The site on glycine cleavage system protein H from Lactobacillaceae poses a mixed chemical problem. Aromatic and aliphatic side chains that favor burial lie among hydroxyls and carboxylates, which need hydrogen-bond partners if they are taken out of water. The binder here is a nanobody (VHH). All structures and binding outcomes below are computed, with no affinity measurement behind them.

Target sequence: MINMAGTIDDSRYFWKARATDGNFRIGLSDAAREEFGEISSVTFSTSDKEIRDGHDFLTLESPNTVSDTTVLHSPESGEVVRFHTELLYQPDLINSADRNKNWIVEVY

Starting nanobody: QVQLQESGGGLVQAGGSLRLSCAASGNVSNLFVYGWYRQAPGKEREFVAGIDEEGTSYADSVKGRFTISRDNAKNTVYLQMNSLKPEDTAVYYCAAWMEETFARYWGQGTQVTVSS

Modelled complex:
Amino acid sequence: MINMAGTIDDSRYFWKARATDGNFRIGLSDAAREEFGEISSVTFSTSDKEIRDGHDFLTLESPNTVSDTTVLHSPESGEVVRFHTELLYQPDLINSADRNKNWIVEVY
Amino acid sequence: QVQLQESGGGLVQAGGSLRLSCAASGNVSNLFVYGWYRQAPGKEREFVAGIDEEGTSYADSVKGRFTISRDNAKNTVYLQMNSLKPEDTAVYYCAAWMEETFARYWGQGTQVTVSS
Repeated sequence: MINMAGTIDDSRYFWKARATDGNFRIGLSDAAREEFGEISSVTFSTSDKEIRDGHDFLTLESPNTVSDTTVLHSPESGEVVRFHTELLYQPDLINSADRNKNWIVEVY
Repeated sequence: QVQLQESGGGLVQAGGSLRLSCAASGNVSNLFVYGWYRQAPGKEREFVAGIDEEGTSYADSVKGRFTISRDNAKNTVYLQMNSLKPEDTAVYYCAAWMEETFARYWGQGTQVTVSS
């Protein structure tokens, strides 16, 4: 999706919520899971220090896509506090509807 | 470049123990996440154990029997395997991820055979 500024807008694929430490978590939405199906691989295709609205953010592999690989773009800009690095070695966590499992990044 | 080399595999009787090692060499200063995987004949590669800055995680089939650990001074990750079962027979692979780029590296694998 492209917004008014010509920036790719993948915001429907993410949820955002305040974490207990006052930072914000961004995770994979129900809409993304319905569209992409079972995800077999996750990597972070952004800087480890910041995310930038409309820039490459998350790379997913799934057999349900037209290609085996989908790059999703960040829904916002922010300073990275931490990535959910367990997704790198245990990507099935992102297939859960549980927000404590499918979160991707905490930002300031 | 990063190279990962597994060792410590072999033949062991059921109920026995083995300790696998995964030694990393090359540009290793930014390696920060490690995983162990296994692949039995005719099956897909499956997750066994992982370790990152937040802690460790295990597949249900190995919880309580296997322990992942790391020695940062030696750039080595270990898999202590206790109470081995014939179902644990597989080639075991180490994987590591580099921070900043999240590039993933695989080892060559080491065979573990558990006889009944």

Residues are numbered sequentially along each chain, without an antibody scheme. At the start, the nanobody's V33, Y37, F47, D52, S57 and W97 surround the target's helical Y89. Binder F32 touches target T85, and in CDR3, F102 rests against target F44, D48 and F83, while E99 and E100 lie near that same D48. Every change is made in the nanobody, and each mutant is built on and compared with the incumbent, the best design so far.

## Mutant 1

D52->W with F102->Y is predicted to destabilize the complex. In CDR2, D52 hydrogen-bonds to target T85, Y89 and the E86 backbone. Tryptophan covers the same residues without making those bonds, a plausible cost. Y102 keeps target F44 but trades D48 and F83 for T43, S47 and L88.

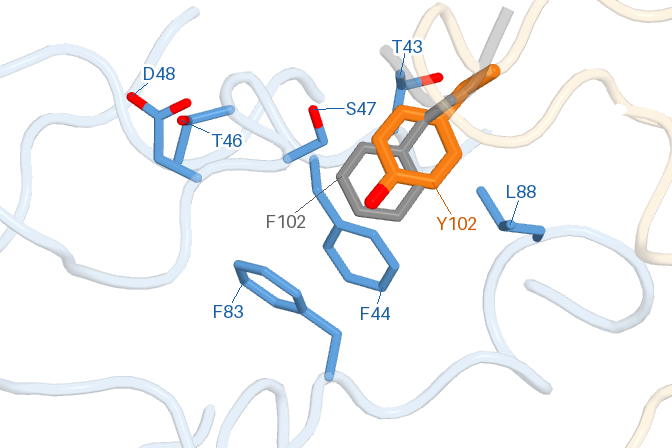
F102->Y beside target F44, S47, F83 and L88, with the old side chain gray, the new one orange and the target's residues blue. Throughout, dashed lines are the polar contacts of just the one model drawn; the text counts only contacts that most of the models share.

## Mutant 2

With F32->W, D52->I and S57->D, computed binding goes down sharply. W32 touches target T85 much as phenylalanine does, but isoleucine cannot supply the hydrogen bonds of D52. In CDR2, S57 bonds to target E86 and Q90, whereas D57 bonds to Y89 and brings a negative charge close to E86. Lost polar partners and repulsion probably both count.

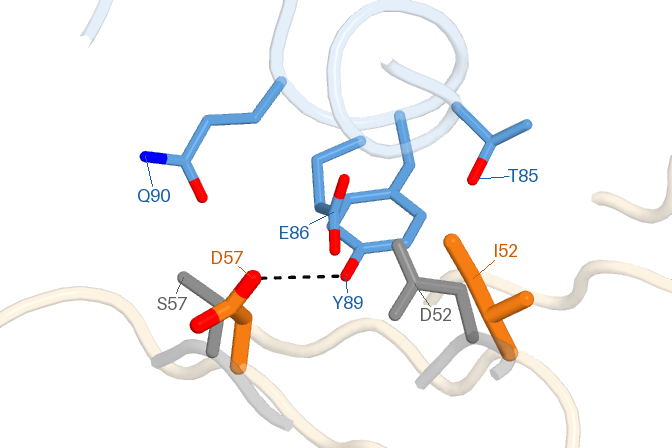
D52->I and S57->D with target T85, E86, Y89 and Q90.

## Mutant 3

The predicted effect of S57->K and W97->V is strongly negative. No reliable bound arrangement emerges, so the new contacts are unknown. Lysine might be expected to suit target E86, but valine removes the broad CDR3 ring that lies against target L88 and Y89. The two effects cannot be separated.

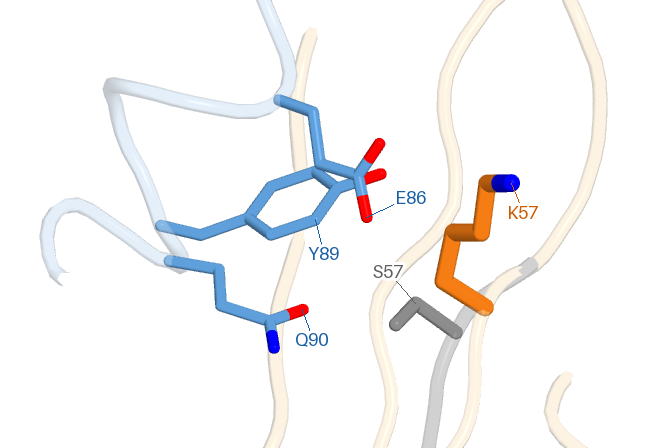
S57->K near target E86, Y89 and Q90.

## Mutant 4

Y34->L and S57->N together are predicted to destabilize the complex severely. The nanobody's placement becomes uncertain. Y34 in CDR1 only grazes target Y89, so any role it has may lie in supporting the binder's own structure. Asparagine is polar like serine, but may be too bulky beside target E86 and Q90.

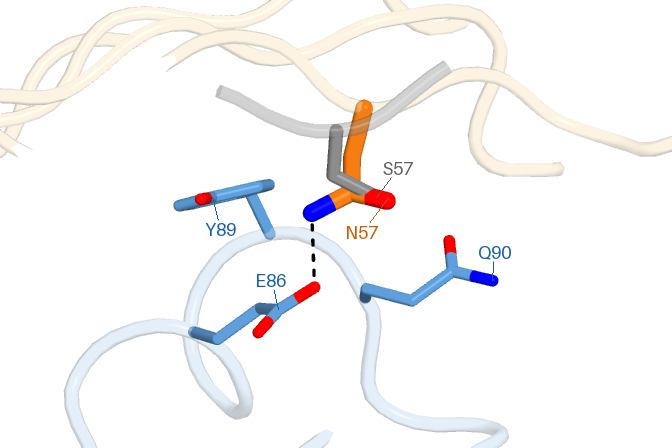
S57->N near target E86, Y89 and Q90.

## Mutant 5

For S57->Y plus W97->Y, computed binding falls a long way. The model offers no trustworthy complex. A large ring replaces the small serine next to target Y89, while the tryptophan against target L88 and Y89 gives way to a smaller, more polar ring. Either could spoil the fit.

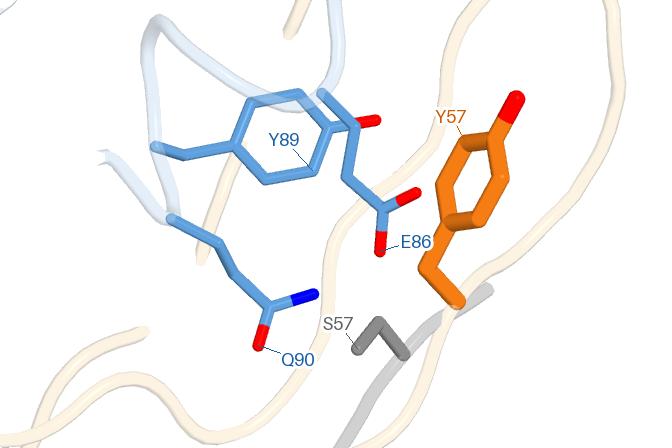
S57->Y alongside target E86, Y89 and Q90.

## Mutant 6

Y34->K, G50->F and D52->I have a large negative predicted effect. The binding geometry is unresolved. Y34 and the CDR2 residue G50 both sit at the fringe of target Y89, so the mutant adds charge and bulk there while giving up the hydrogen-bonding carboxylate of D52.

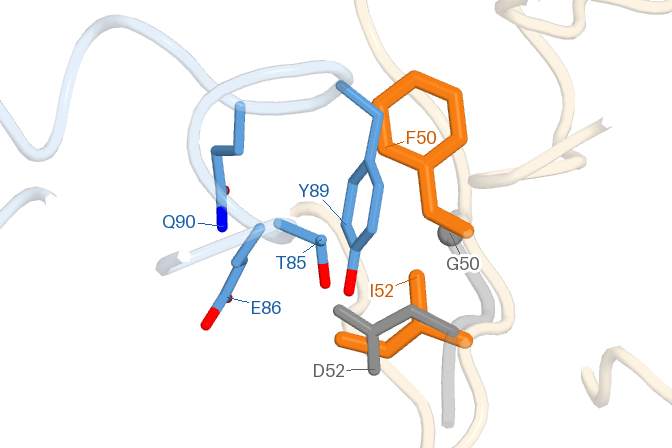
D52->I and G50->F laid onto the incumbent's pose, with target T85, E86, Y89 and Q90.

## Mutant 7

Combining G50->L, I51->W and W97->I sends computed binding steeply down. No dependable pose remains to inspect. G50 and I51 hardly reach target Y89, and enlarging them may distort CDR2. Isoleucine keeps position 97 hydrophobic but lacks the flat face that tryptophan offers target L88 and Y89.

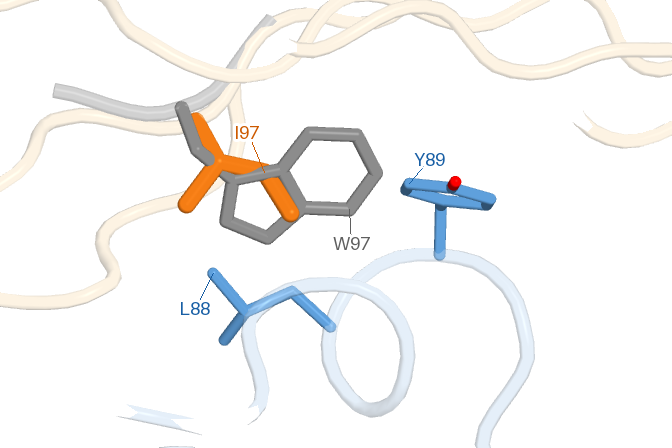
W97->I laid onto the incumbent's pose, with target L88 and Y89.

## Mutant 8

S29->T, S57->G and E99->L are predicted to stabilize the complex. Position 29 in CDR1 has no lasting target contact before or after. Glycine gives up the serine's bonds to target E86 and Q90, but its backbone now bonds to Y89, perhaps because it can approach more closely. L99 only brushes target D48 and removes the like-charge pairing that E99 makes with it. Binder V33 also gains contact with target L88.

The new backbone bond and the relief of repulsion are both plausible causes. All three changes carry forward into the new incumbent, in which D52 still bonds to target T85 and the E86 backbone and simply rests against Y89.

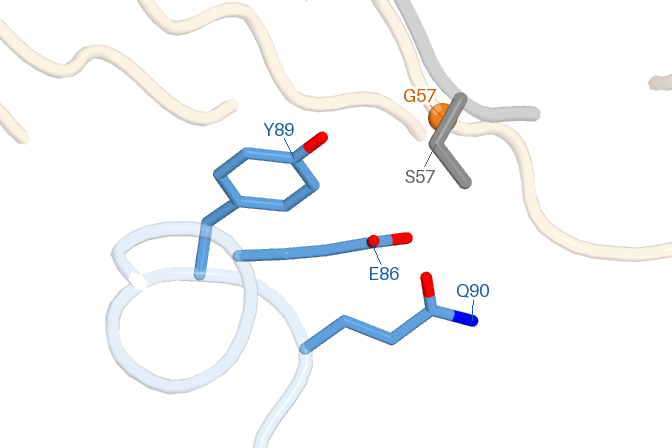
S57->G with target E86, Y89 and Q90.

## Mutant 9

Computed binding goes down with F32->L, D52->S and F102->M. Leucine loses the hold of F32 on target T85. S52 keeps a hydrogen bond to T85, but misses the target's E86 backbone and Y89. M102 touches target T43 and F44 while losing D48 and F83. A new contact between binder E54 and target R82 apparently does not make up for these losses.

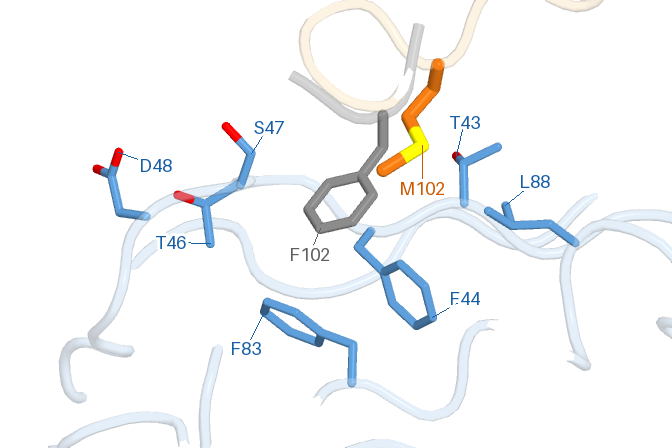
F102->M among target T43, F44, D48 and F83.

## Mutant 10

G50->D paired with R104->L is predicted to be highly destabilizing. The model cannot place the nanobody with confidence. G50 skims target Y89 and R104, in CDR3, skims target S41, so lost contacts explain little. A carboxylate at position 50 might be crowded and poorly hydrated.

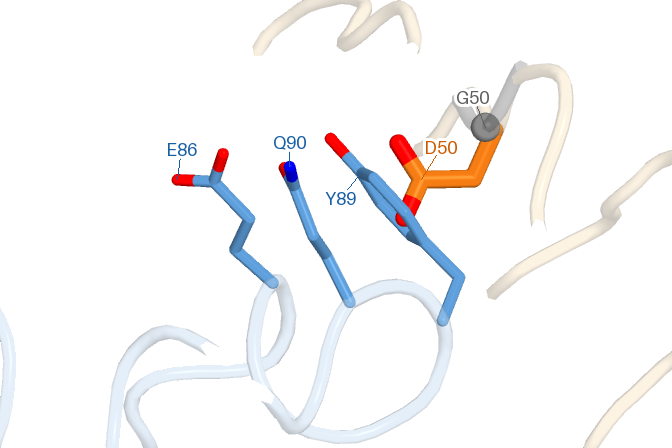
G50->D laid onto the incumbent's pose, near target E86, Y89 and Q90.

## Mutant 11

When G50->N, I51->E and D52->L are combined, the predicted effect is heavily negative. No convincing docked structure results. This stretch of CDR2 has its polarity reversed: a hydrophobic residue becomes charged, and the aspartate that bonds to target T85 and the E86 backbone becomes hydrophobic. Position 50 also acquires a side chain beside target Y89.

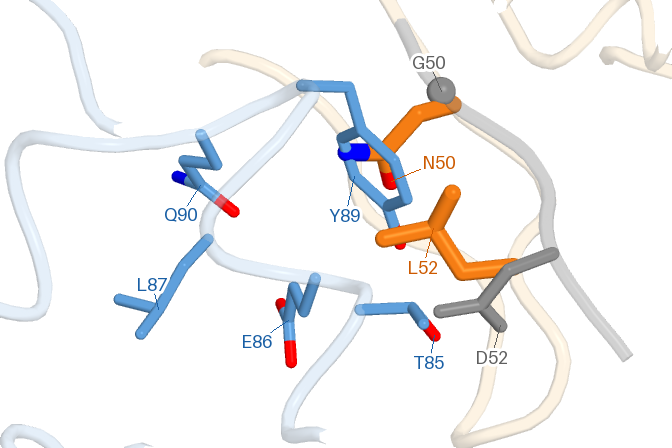
D52->L and G50->N laid onto the incumbent's pose, with target T85, E86, Y89 and Q90.

## Mutant 12

With L31->N and E100->A, computed binding goes up. Position 31 in CDR1 stays out of steady contact with the target. E100 lies against target D48, acid against acid, whereas A100 makes a backbone hydrogen bond to target S47. Binder F102 leaves target D48 and picks up L88, and binder F32 lets go of target T85.

Removing the carboxylate may let CDR3 settle against this acidic loop, although N31 could contribute indirectly. The mutant becomes the incumbent, with both changes kept.

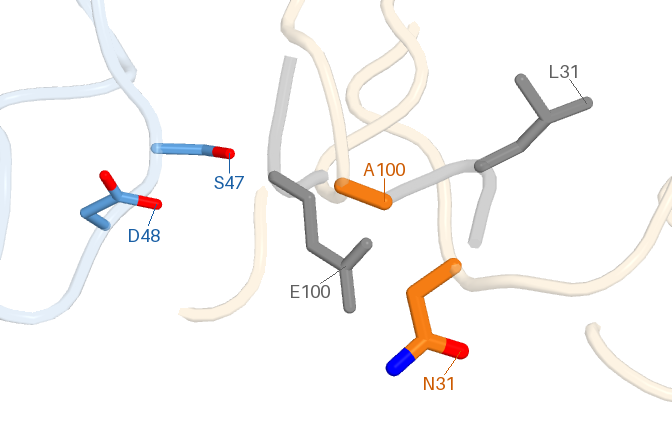
E100->A and L31->N, with target S47 and D48.

## Mutant 13

The predicted effect of N30->S and A100->S is positive. Position 30 in CDR1 makes no persistent target contact in either form, and S100 keeps the backbone bond that alanine makes to target S47. The contacts therefore do not explain the gain, though a small hydroxyl may suit these polar surroundings. Both serines carry forward in the new incumbent.

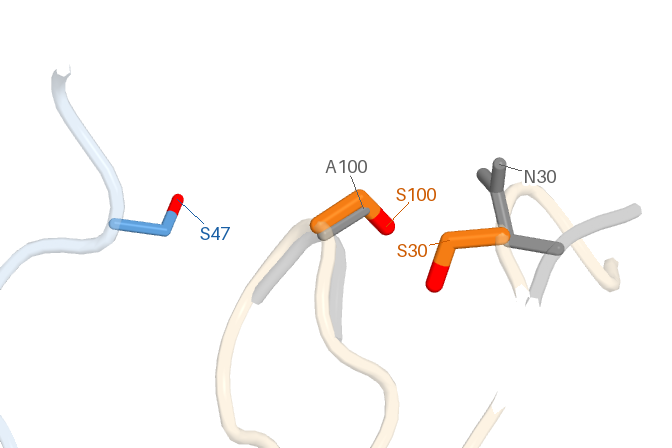
A100->S and N30->S, with target S47.

## Mutant 14

G50->F and I51->L are predicted to destabilize the complex greatly. F50 lies against target Y89 and Q90, but the pose shifts and L51 loses its marginal touch on Y89. Binder F47 loses target Y89, and binder V33 loses target T85 and L88. D52 gains a bond to Y89 but comes close to the like-charged target E86, while binder E44 meets target P63. The added ring seems to buy its contacts by displacing the existing interface.

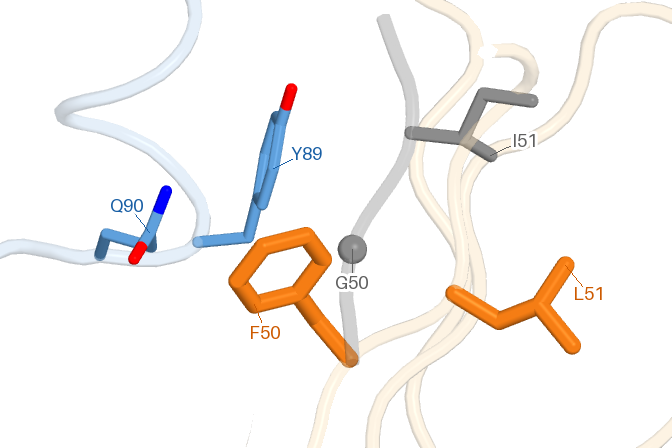
G50->F and I51->L with target Y89 and Q90.

## Mutant 15

D52->Q with F102->L lowers computed binding substantially. The longer, neutral glutamine keeps the bond to target T85 and the contact with Y89, but not the bond to the E86 backbone. Leucine retains target F44, T46 and S47, yet misses F83 and L88, which phenylalanine reaches. Although binder L99 gains target T85, V33 loses T85 and L88, and the G57 backbone bond to Y89 disappears. Even these conservative replacements appear to loosen the fit.

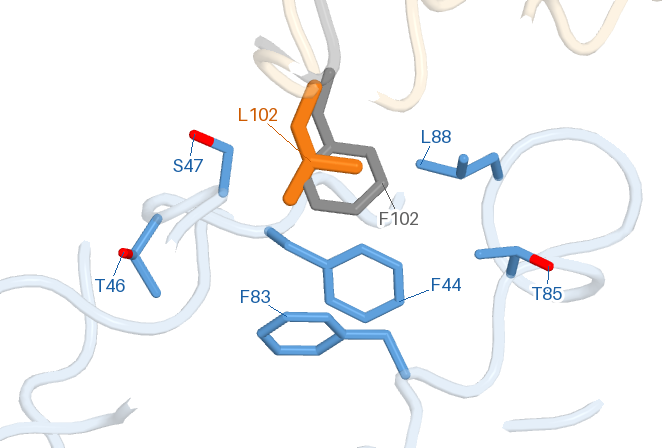
F102->L among target F44, T46, S47, F83 and L88.

## Mutant 16

For Y34->Q and I51->L, the predicted effect is negative and large. Both positions only just reach target Y89, before and after, so the contacts give no explanation. These side chains may help shape the nanobody's binding surface from within.

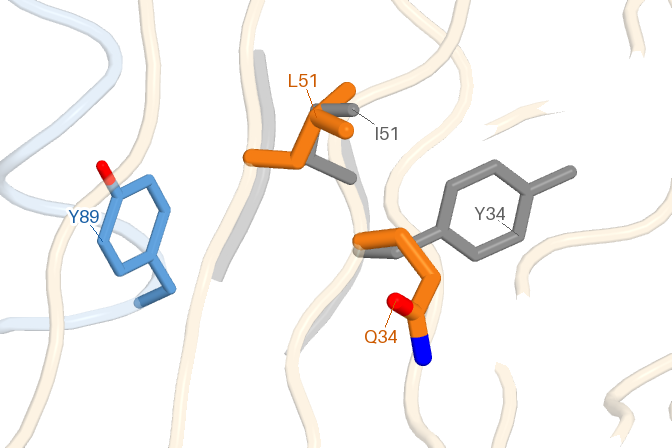
Y34->Q and I51->L near target Y89.

## Mutant 17

Computed binding drops far below the incumbent's with V33->W and R104->V. The complex has no well-defined pose. V33 in CDR1 nestles among target T85, L88 and Y89, where tryptophan is probably too large. R104 has only glancing contact with target S41 and E61, though losing a positive charge near an acidic target may also matter.

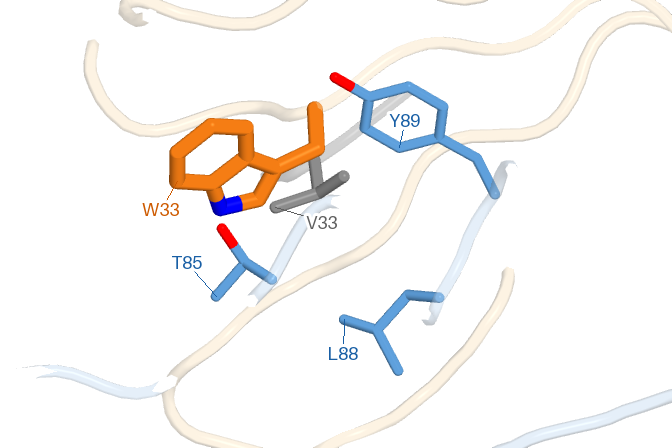
V33->W with target T85, L88 and Y89.

## Mutant 18

D52->G and W97->F are predicted to destabilize the complex. F97 still lies against target L88 and Y89, but G52 loses the bonds to target T85 and the E86 backbone and scarcely meets Y89. Binder V33 also loses target T85, and G57 loses its bond to Y89. The missing aspartate is a likely cause, though the smaller ring may share the cost.

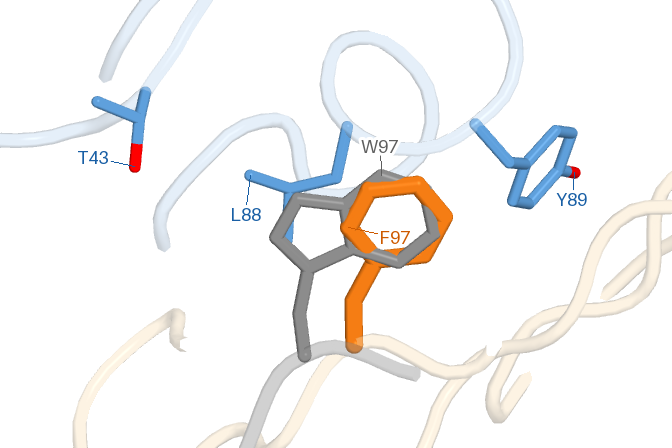
W97->F with target T43, L88 and Y89.

## What the target wants

The best design is mutant 13, with computed binding far above that of the start. It carries S29->T, N30->S, L31->N, S57->G, E99->L and E100->S, and its interface is predicted with confidence.

Final nanobody: QVQLQESGGGLVQAGGSLRLSCAASGNVTSNFVYGWYRQAPGKEREFVAGIDEEGTGYADSVKGRFTISRDNAKNTVYLQMNSLKPEDTAVYYCAAWMLSTFARYWGQGTQVTVSS

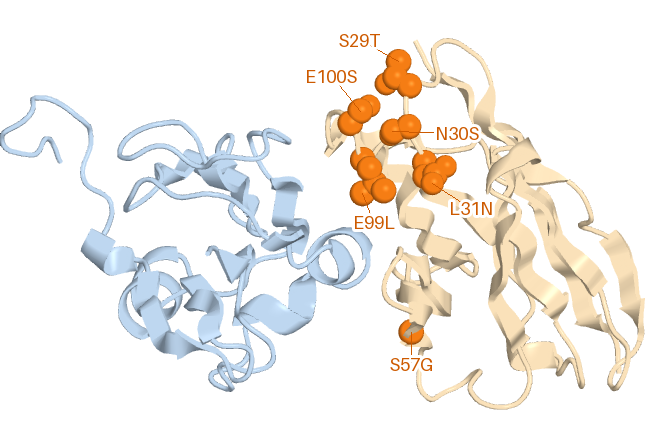
The whole final complex, with the target pale blue, the binder pale orange and the side chains that differ from the start as orange spheres.

The predictions favor a close-fitting enclosure for target Y89 and its helix. The binder supplies a compact hydrophobic V33, a broad aromatic W97 and the framework residues F47, against target Y89 and Q90, and Y37, bonded to the Y89 backbone. Those two framework positions are untested. A short carboxylate at position 52 engages target T85 and the E86 backbone, and glycine at 57 bonds to Y89 through its backbone.

In CDR3, the predictions favor phenylalanine at 102, spanning target F44, T46, S47, F83 and L88. They also favor uncharged residues at 99 and 100 near target D48, with a small one at 100 whose backbone bonds to target S47.

The changes to avoid, by these predictions, are added bulk at binder positions 33, 50 and 57, acids facing target D48 or the E86 side chain, and replacement of D52, W97 or F102. Mutants that alter Y34, I51 or R104 also fare poorly, despite how little those residues touch the target. Since every mutant combines changes, each of these preferences is an inference from the overall pattern.